# Mutating a nanobody against an HTH hxlR-type protein

The target is an HTH hxlR-type domain-containing protein from Gammaproteobacteria: MEFEQSSCNRAFVVALKDALNVISGKWKLAIVCVLLEGGRRFSDIERLITGITPRMVSRELKELEINGVVKKSLNQENGSAITRYELTESGEQLKDVIVQMVEWGQKHRQASAAPCEVQLQE

The starting binder is a nanobody (VHH): QVQLQESGGGLVQAGGSLRLSCAASGNSFLIVAMGWYRQAPGKEREFVAGIGSGGTKYADSVKGRFTISRDNAKNTVYLQMNSLKPEDTAVYYCAAELPYIKELYWGQGTQVTVSS

The predicted pose of the binder on its target:
Amino acid sequence: MEFEQSSCNRAFVVALKDALNVISGKWKLAIVCVLLEGGRRFSDIERLITGITPRMVSRELKELEINGVVKKSLNQENGSAITRYELTESGEQLKDVIVQMVEWGQKHRQASAAPCEVQLQE
Amino acid sequence: QVQLQESGGGLVQAGGSLRLSCAASGNSFLIVAMGWYRQAPGKEREFVAGIGSGGTKYADSVKGRFTISRDNAKNTVYLQMNSLKPEDTAVYYCAAELPYIKELYWGQGTQVTVSS
């Protein structure tokens, strides 16, 4: 007998997968953290993140935009239209998720860490 | 956005003490480490002390005289400076390290002047 999952169960799994699509990977969290500190030009995102290439910035921003986490805005600067990337309202709410992930990860690391002989200097 | 505000600088005679404070506001949950740098006239900015989850670190020139500490409830880092020397005269800058961002975030600086 096959158990058919409810629409509520499927919605739960989809929501979890959507969150993982934004958080997982080497560059998406880095870009989100940079953008939590304000809207940025493409070149600023590339400059601020060590090891990222323009191709990676373009790809990751497109994926974040499709997922509704990042948006473009056009600003006038020095008489030219300048594209800035910023978090959407949904994207800004990721800071609470990040805080909970860091808090869990720190507790997890402390619970599994062996005692260390190296003394911290004061 | 993360913002850093220093206070506590001033003029003090050699052998004296000062306590600097740096209050963090904004997205302070992003701060993974905080510290102090200083810049004397005509010199490059140099590391003084830092504090993070892994402990504290000091420049050799200030070990035993300066103590860095943190009050997490107030999002504030302190630098207790004892046995001050004229060569400690500088603008002291608070700095913060955020994840993934390779540039440090800086406060505006506070002047410390040690007279002989």

The site centres on the target helix carrying L29, A30, C33, V34, L36 and E37. From the binder's CDR3 loop, Y100 and I101 cover its nonpolar side chains, while K102 and E103 reach target R47 and L48. In CDR1, F29 rests on target K95 and V99. Binder Q1, V2, N27, L30, L98 and Y105 surround target E37.

Every structure and every effect on binding described here comes from computation, not from experiment. Numbering is sequential along each chain and follows no antibody scheme. Residues belong to the binder unless marked as the target's, and the starting design is the first running best.

## Round 1: L30F + S53M + I101R

The predicted effect of L30F + S53M + I101R is negative, so the running best stands. Beforehand, L30 lies against target L36 and E37, I101 covers target V34, and S53 has no steady partner. The variant cannot be placed reliably on the target. Putting a charged arginine against a nonpolar valine is one plausible cost.

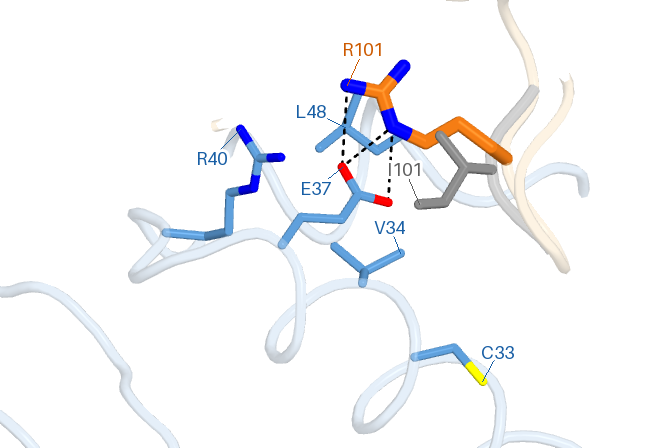
I101R is shown with the old side chain in gray, the new one in orange, and target C33, V34, E37, R40 and L48 in blue. Only one of the repeated predictions is pictured each time, with dashes for its possible hydrogen bonds; some don't hold up in repeat predictions, and the text doesn't count them.

## Round 2: F29I + Y100R + E103S

With F29I + Y100R + E103S, computed binding goes down sharply. The mutations remove two aromatic rings, one on target K95 and V99 and one on target L29, A30 and C33, along with the salt bridge to target R47. No dependable complex emerges, but arginine seems ill suited to the nonpolar patch under position 100.

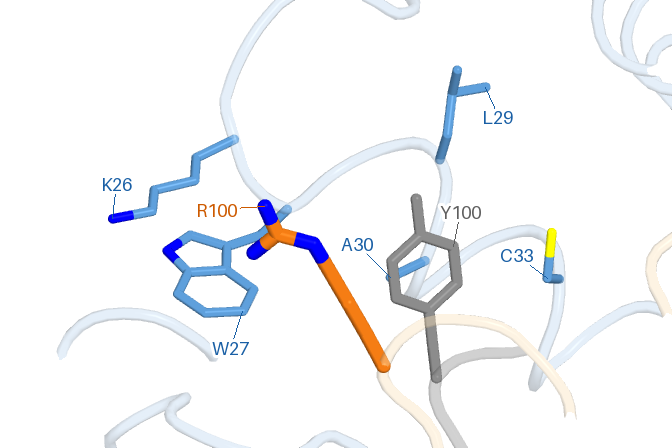
Y100R is shown beside target K26, W27, L29, A30 and C33.

## Round 3: L98G + Y100F + E103T

L98G + Y100F + E103T is predicted to be neutral and is not kept. G98 gives up contact with target E37, F100 stays on target A30 and C33, and T103 loses the salt bridge and only grazes target L48. Meanwhile L30 gains target C33. Either the tyrosine hydroxyl and the salt bridge contribute little, or other changes offset their loss.

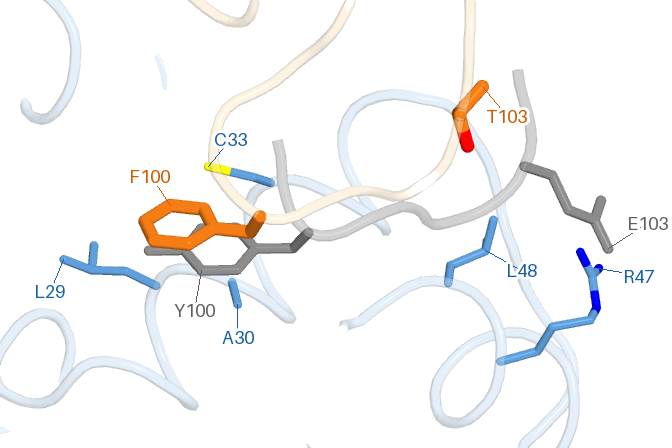
Y100F + E103T appears with target L29, A30, C33, R47 and L48.

## Round 4: G55F + T56H

Computed binding stays about level with G55F + T56H, and neither mutation is retained. Both CDR2 positions begin without steady contacts. F55 now lies along target P115 to V118 in the C-terminal tail, H56 remains free, and E97 and L104 also pick up tail contacts. A larger interface is therefore not automatically a better one.

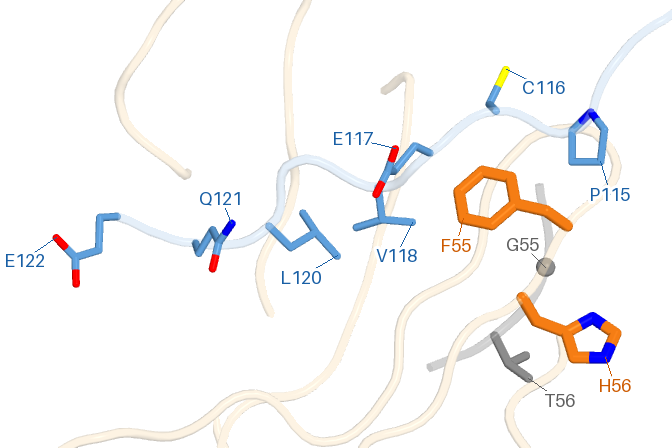
G55F + T56H is drawn with target tail residues including P115, C116, E117 and V118.

## Round 5: N27V + S53W + E103N

N27V + S53W + E103N is predicted to be strongly deleterious. In the running best, N27 hydrogen-bonds to target E37 and the backbone of target L36, which a valine side chain cannot do. N103 also lacks the charge for a salt bridge, and W53 adds considerable bulk. With no trustworthy model of the complex, these possible costs cannot be separated.

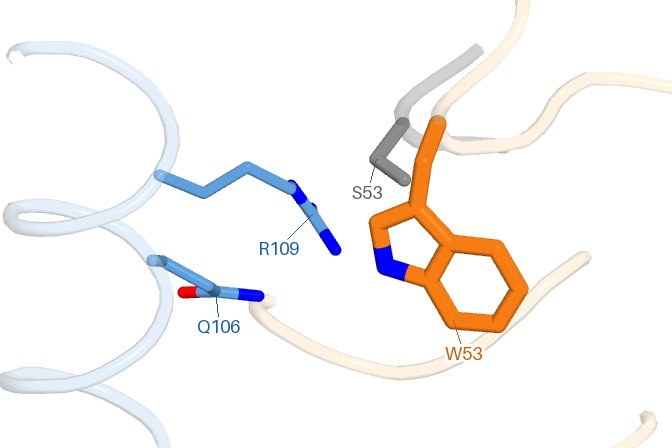
S53W is shown near target Q106 and R109, with the variant laid onto the earlier design's pose.

## Round 6: T56I + L98F

Computed binding goes down with T56I + L98F. T56 has no steady partner to lose, whereas L98 sits against target E37 among several other binder residues. A rigid ring may fit poorly in that crowded spot, although the variant's placement is too uncertain to confirm this.

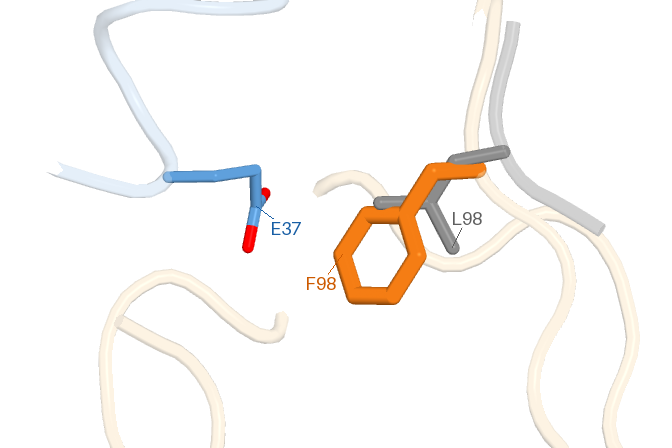
L98F is shown next to target E37.

## Round 7: S53D + P99L + Y100F

The predicted effect of S53D + P99L + Y100F is strongly positive, and this variant becomes the running best. D53 forms a hydrogen bond to target Q106, where serine had no steady contact. P99 only brushed target C33, while L99 also reaches lightly toward target I98 and V102. F100 covers target L29, A30 and C33 as tyrosine did.

Replacing proline may let CDR3 settle more comfortably, and dropping the hydroxyl may suit the nonpolar patch. Since the three mutations arrive together, none can take the credit alone.

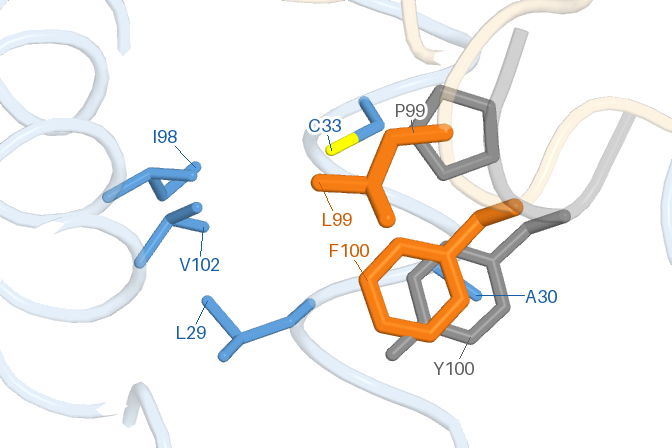
P99L + Y100F appears with target L29, A30, C33, I98 and V102.

## Round 8: L30P + G54H + E97D

L30P + G54H + E97D sends computed binding far down. In the running best, L30 rests on target C33 and E37, while G54 and E97 only skim the target's tail. The variant has no reliable bound arrangement. Proline could both remove the leucine's packing and distort CDR1, though the other mutations may contribute.

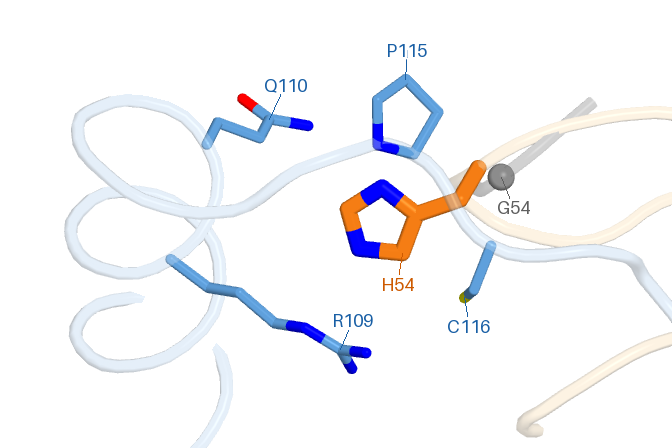
G54H is drawn with target R109, Q110, P115 and C116.

## Round 9: D53G + K57N + L104Q

The predicted effect of D53G + K57N + L104Q is negligible, leaving the round 7 design in place. G53 loses the hydrogen bond to target Q106, and position 57 remains marginal. Q104 turns a glancing contact into packing on target L120 and a hydrogen bond to the backbone of target Q119. The gain and loss may cancel, or both may be small.

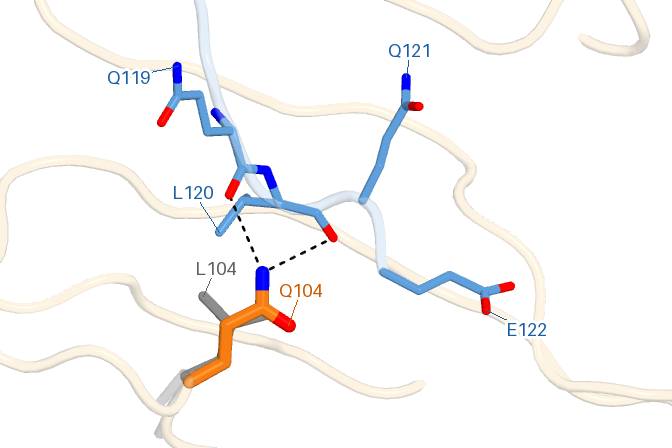
L104Q is shown with target Q119, L120, Q121 and E122.

## Round 10: L30F + G54V + E97L

L30F + G54V + E97L is predicted to be deleterious. F30 leaves target E37 and spreads across target C33, L36, K95, I98 and V99. V54 settles on target P115 and C116, and L97 only grazes target Q119, as glutamate did. Elsewhere, F29 loses target K95 and D53 loses its hydrogen bond. The added bulk may shift the loops unfavorably, but the contacts do not clearly explain the decline.

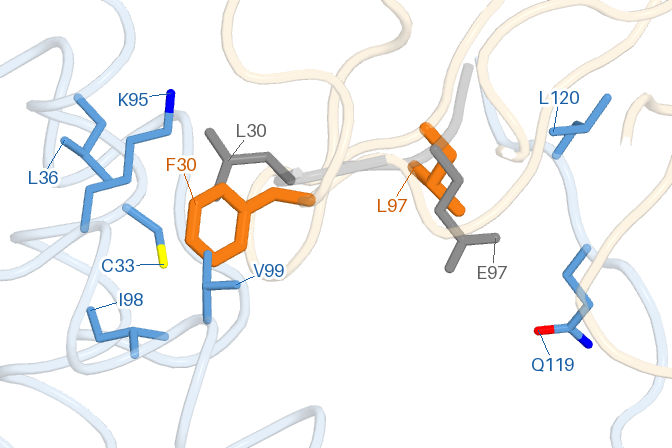
L30F + E97L appears with target C33, L36, K95, I98, V99 and Q119.

## Round 11: N27D + A33D + E97P

For N27D + A33D + E97P, the predicted effect is strongly negative. No credible complex is obtained, so the earlier contacts are the only guide. D27 would bring a negative charge beside target E37 and remove the amide that donates to the target L36 backbone. D33 would place another charge against nonpolar target V118, and P97 could strain the base of CDR3.

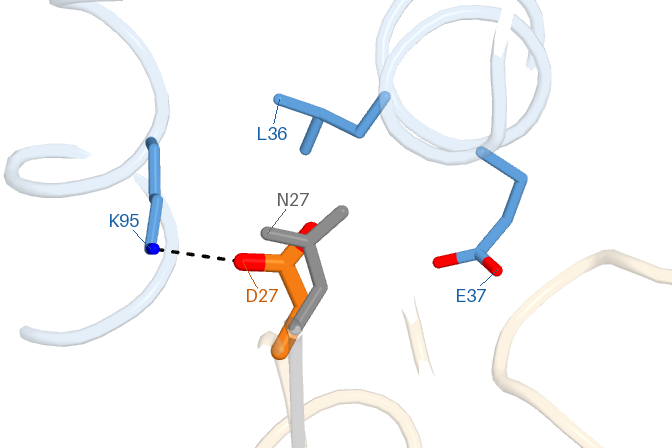
N27D is shown beside target L36, E37 and K95.

## Round 12: A95G + F100L + K102Y

With A95G + F100L + K102Y, computed binding goes down. L100 still touches target L29, A30 and C33, Y102 keeps the backbone hydrogen bond and packing with target L48, and G95 comes just within reach of target L120. These largely preserved contacts do not explain the result. Possibly leucine covers the patch less well than a flat ring.

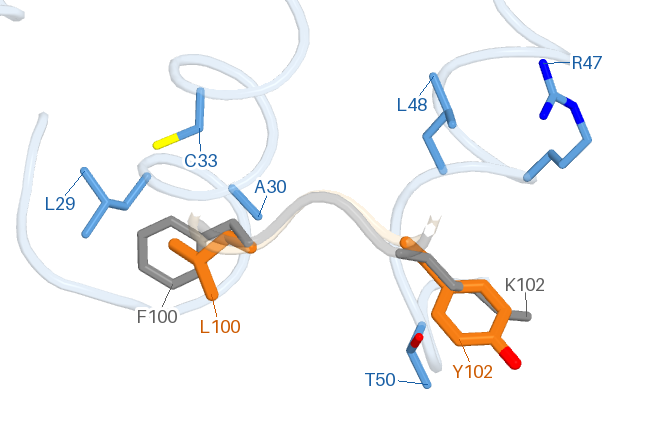
F100L + K102Y is drawn with target L29, A30, C33, R47, L48 and T50.

## Round 13: N27R + E97D + F100L

N27R + E97D + F100L is predicted to be highly deleterious. The binder can no longer be positioned with confidence. Since the F100L variant in round 12 held its place, suspicion leans toward the other two mutations. Arginine may be too long to reproduce the N27 hydrogen bonds, and D97 shortens a side chain that only just reached target Q119.

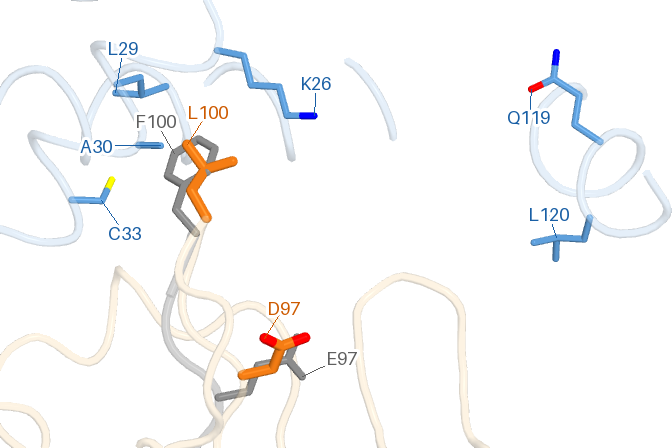
E97D + F100L appears with target L29, A30, C33, Q119 and L120.

## Round 14: V32T + D53R + K57N

Computed binding is essentially unchanged by V32T + D53R + K57N, so the running best stays. Position 32 has no steady contact before or after. R53 leans on target Q106 in place of the hydrogen bond, and N57 bonds to the backbone of target V118. Tolerance of a charge reversal suggests that position 53 does not need to be acidic.

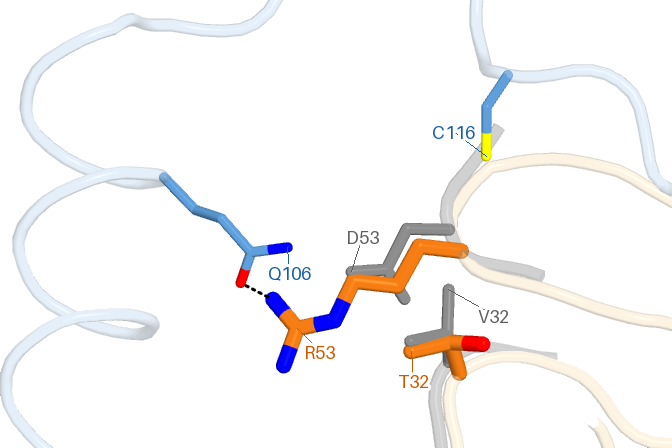
V32T + D53R is shown with target Q106 and C116.

## Round 15: D53N + L104T

D53N + L104T is predicted to be neutral and is set aside. N53 trades the hydrogen bond for faint contacts with target Q106, P115 and C116. T104 skims the target's tail, much as leucine did. Both positions behave like the rim of an interface, where nearby solvent accommodates varied side chains.

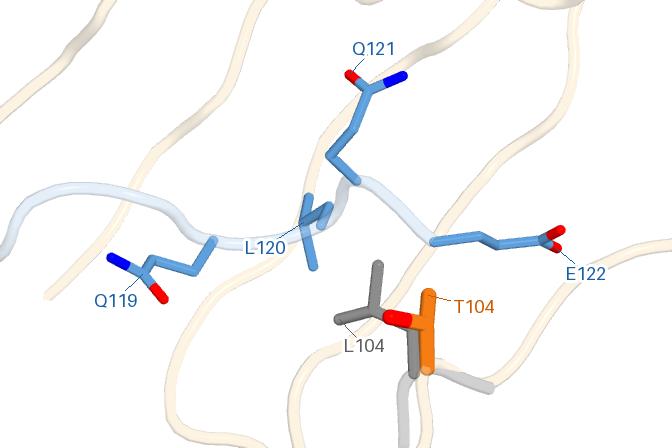
L104T is drawn beside target Q119, L120, Q121 and E122.

## Round 16: A96E + I101A + K102F

Computed binding goes down steeply with A96E + I101A + K102F. The new contacts cannot be modelled reliably. Alanine probably leaves target V34 less well covered than I101 does, and F102 brings a bulky ring to the backbone pairing with target L48. A96 has no steady target contact, so any harm from glutamate there may act through the nanobody's own fold.

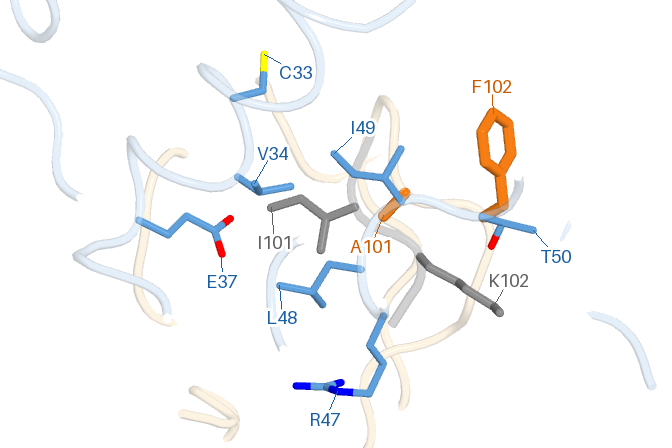
I101A + K102F appears with target C33, V34, E37, R47 and L48.

## Round 17: N27K + I101D

N27K + I101D has a large negative predicted effect. It replaces the compact amide bonded to target L36 and E37, and puts a carboxylate where isoleucine met target V34. No convincing complex results. Burying that charge is likely to be costly, and any attraction between K27 and target E37 appears insufficient to compensate.

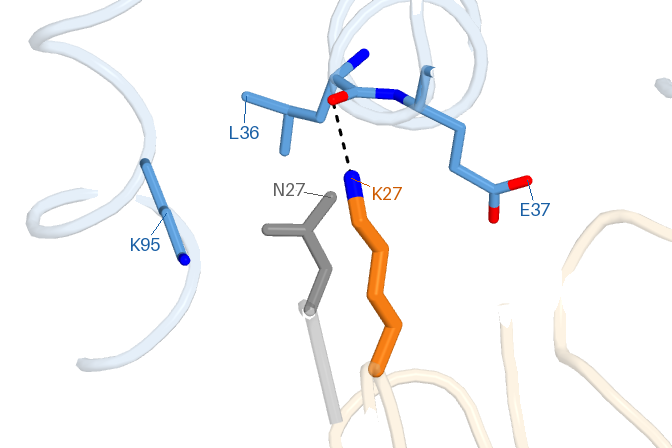
N27K is shown near target L36, E37 and K95.

## Round 18: D53S + K57A

With D53S + K57A, computed binding holds steady and the running best is unchanged. Restoring serine removes the hydrogen bond to target Q106, while position 57 swaps a slight touch on target E117 for one on target V118. Together with rounds 9, 14 and 15, this suggests that the round 7 gain owes more to its CDR3 mutations than to S53D.

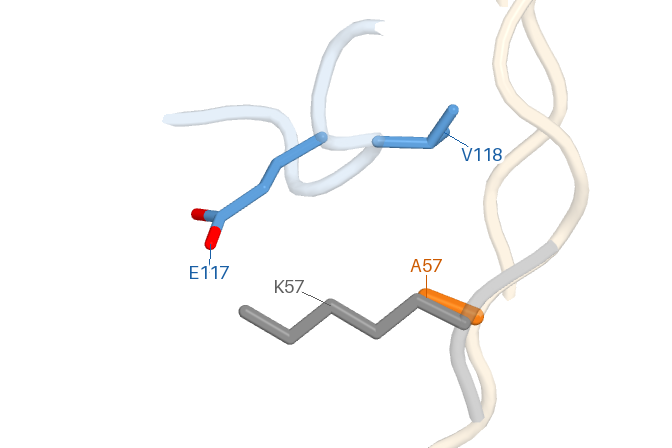
K57A is drawn with target E117 and V118.

## Round 19: L99M + K102S

L99M + K102S is predicted to be beneficial, and both mutations join the running best. M99 packs against target V102, which leucine only brushed. S102 keeps the backbone pairing with target L48, adds hydrogen bonds to the backbone of target R47 and L48, and bonds through its own backbone to target Q119. Elsewhere, N27 gains a bond to target K95 and Y105 loses one to target R40.

Flexible methionine may reach the nonpolar surface more easily, while serine holds a hydroxyl close to the paired backbones. Their separate contributions are unknown.

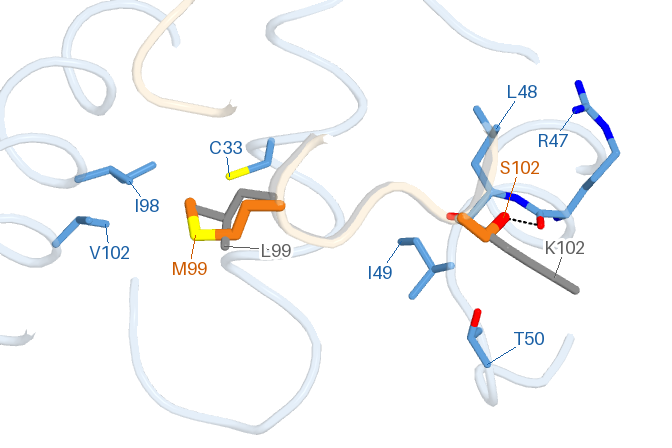
L99M + K102S is shown with target C33, R47, L48, I98 and V102.

## The final design

The best design overall carries S53D + P99M + Y100F + K102S, from rounds 7 and 19. Its computed binding is far above that of the start, and its interface is predicted with moderate confidence.

Its sequence is: QVQLQESGGGLVQAGGSLRLSCAASGNSFLIVAMGWYRQAPGKEREFVAGIGDGGTKYADSVKGRFTISRDNAKNTVYLQMNSLKPEDTAVYYCAAELMFISELYWGQGTQVTVSS

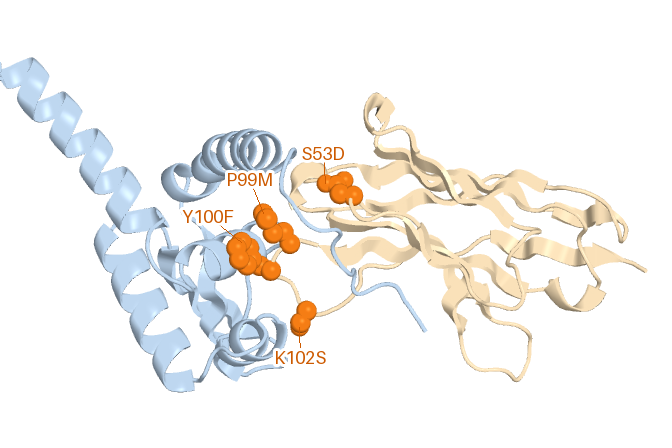
The whole final complex shows the target in pale blue and the binder in pale orange, with side chains that differ from the start as orange spheres.

## What this target wants from a binder

The predictions favor a hydrophobic CDR3 segment followed by a polar one. Flexible M99 meets target V102, aromatic F100 covers target L29, A30 and C33, and branched I101 sits on target V34. Small, polar S102 then bonds to the backbone of target R47 and L48. E103 adds a salt bridge to target R47, though one neutral variant does without it.

In CDR1, they favor a compact amide at 27 for target L36, E37 and K95, with nonpolar F29 on target K95, I98 and V99, and L30 on target C33 and E37. The target's tail lies against A33, Y37, F47, E97 and L104, but extra contacts there do not reliably raise computed binding. Positions 53, 57 and 104 accept several side chains.

The predictions argue against charge at 100 or 101, phenylalanine at 30 or 98, proline at 30, aromatic rings at 102, and replacing N27 or E97. Each warning comes from mutations made in combination, so it marks a likely liability whose individual cost is untested.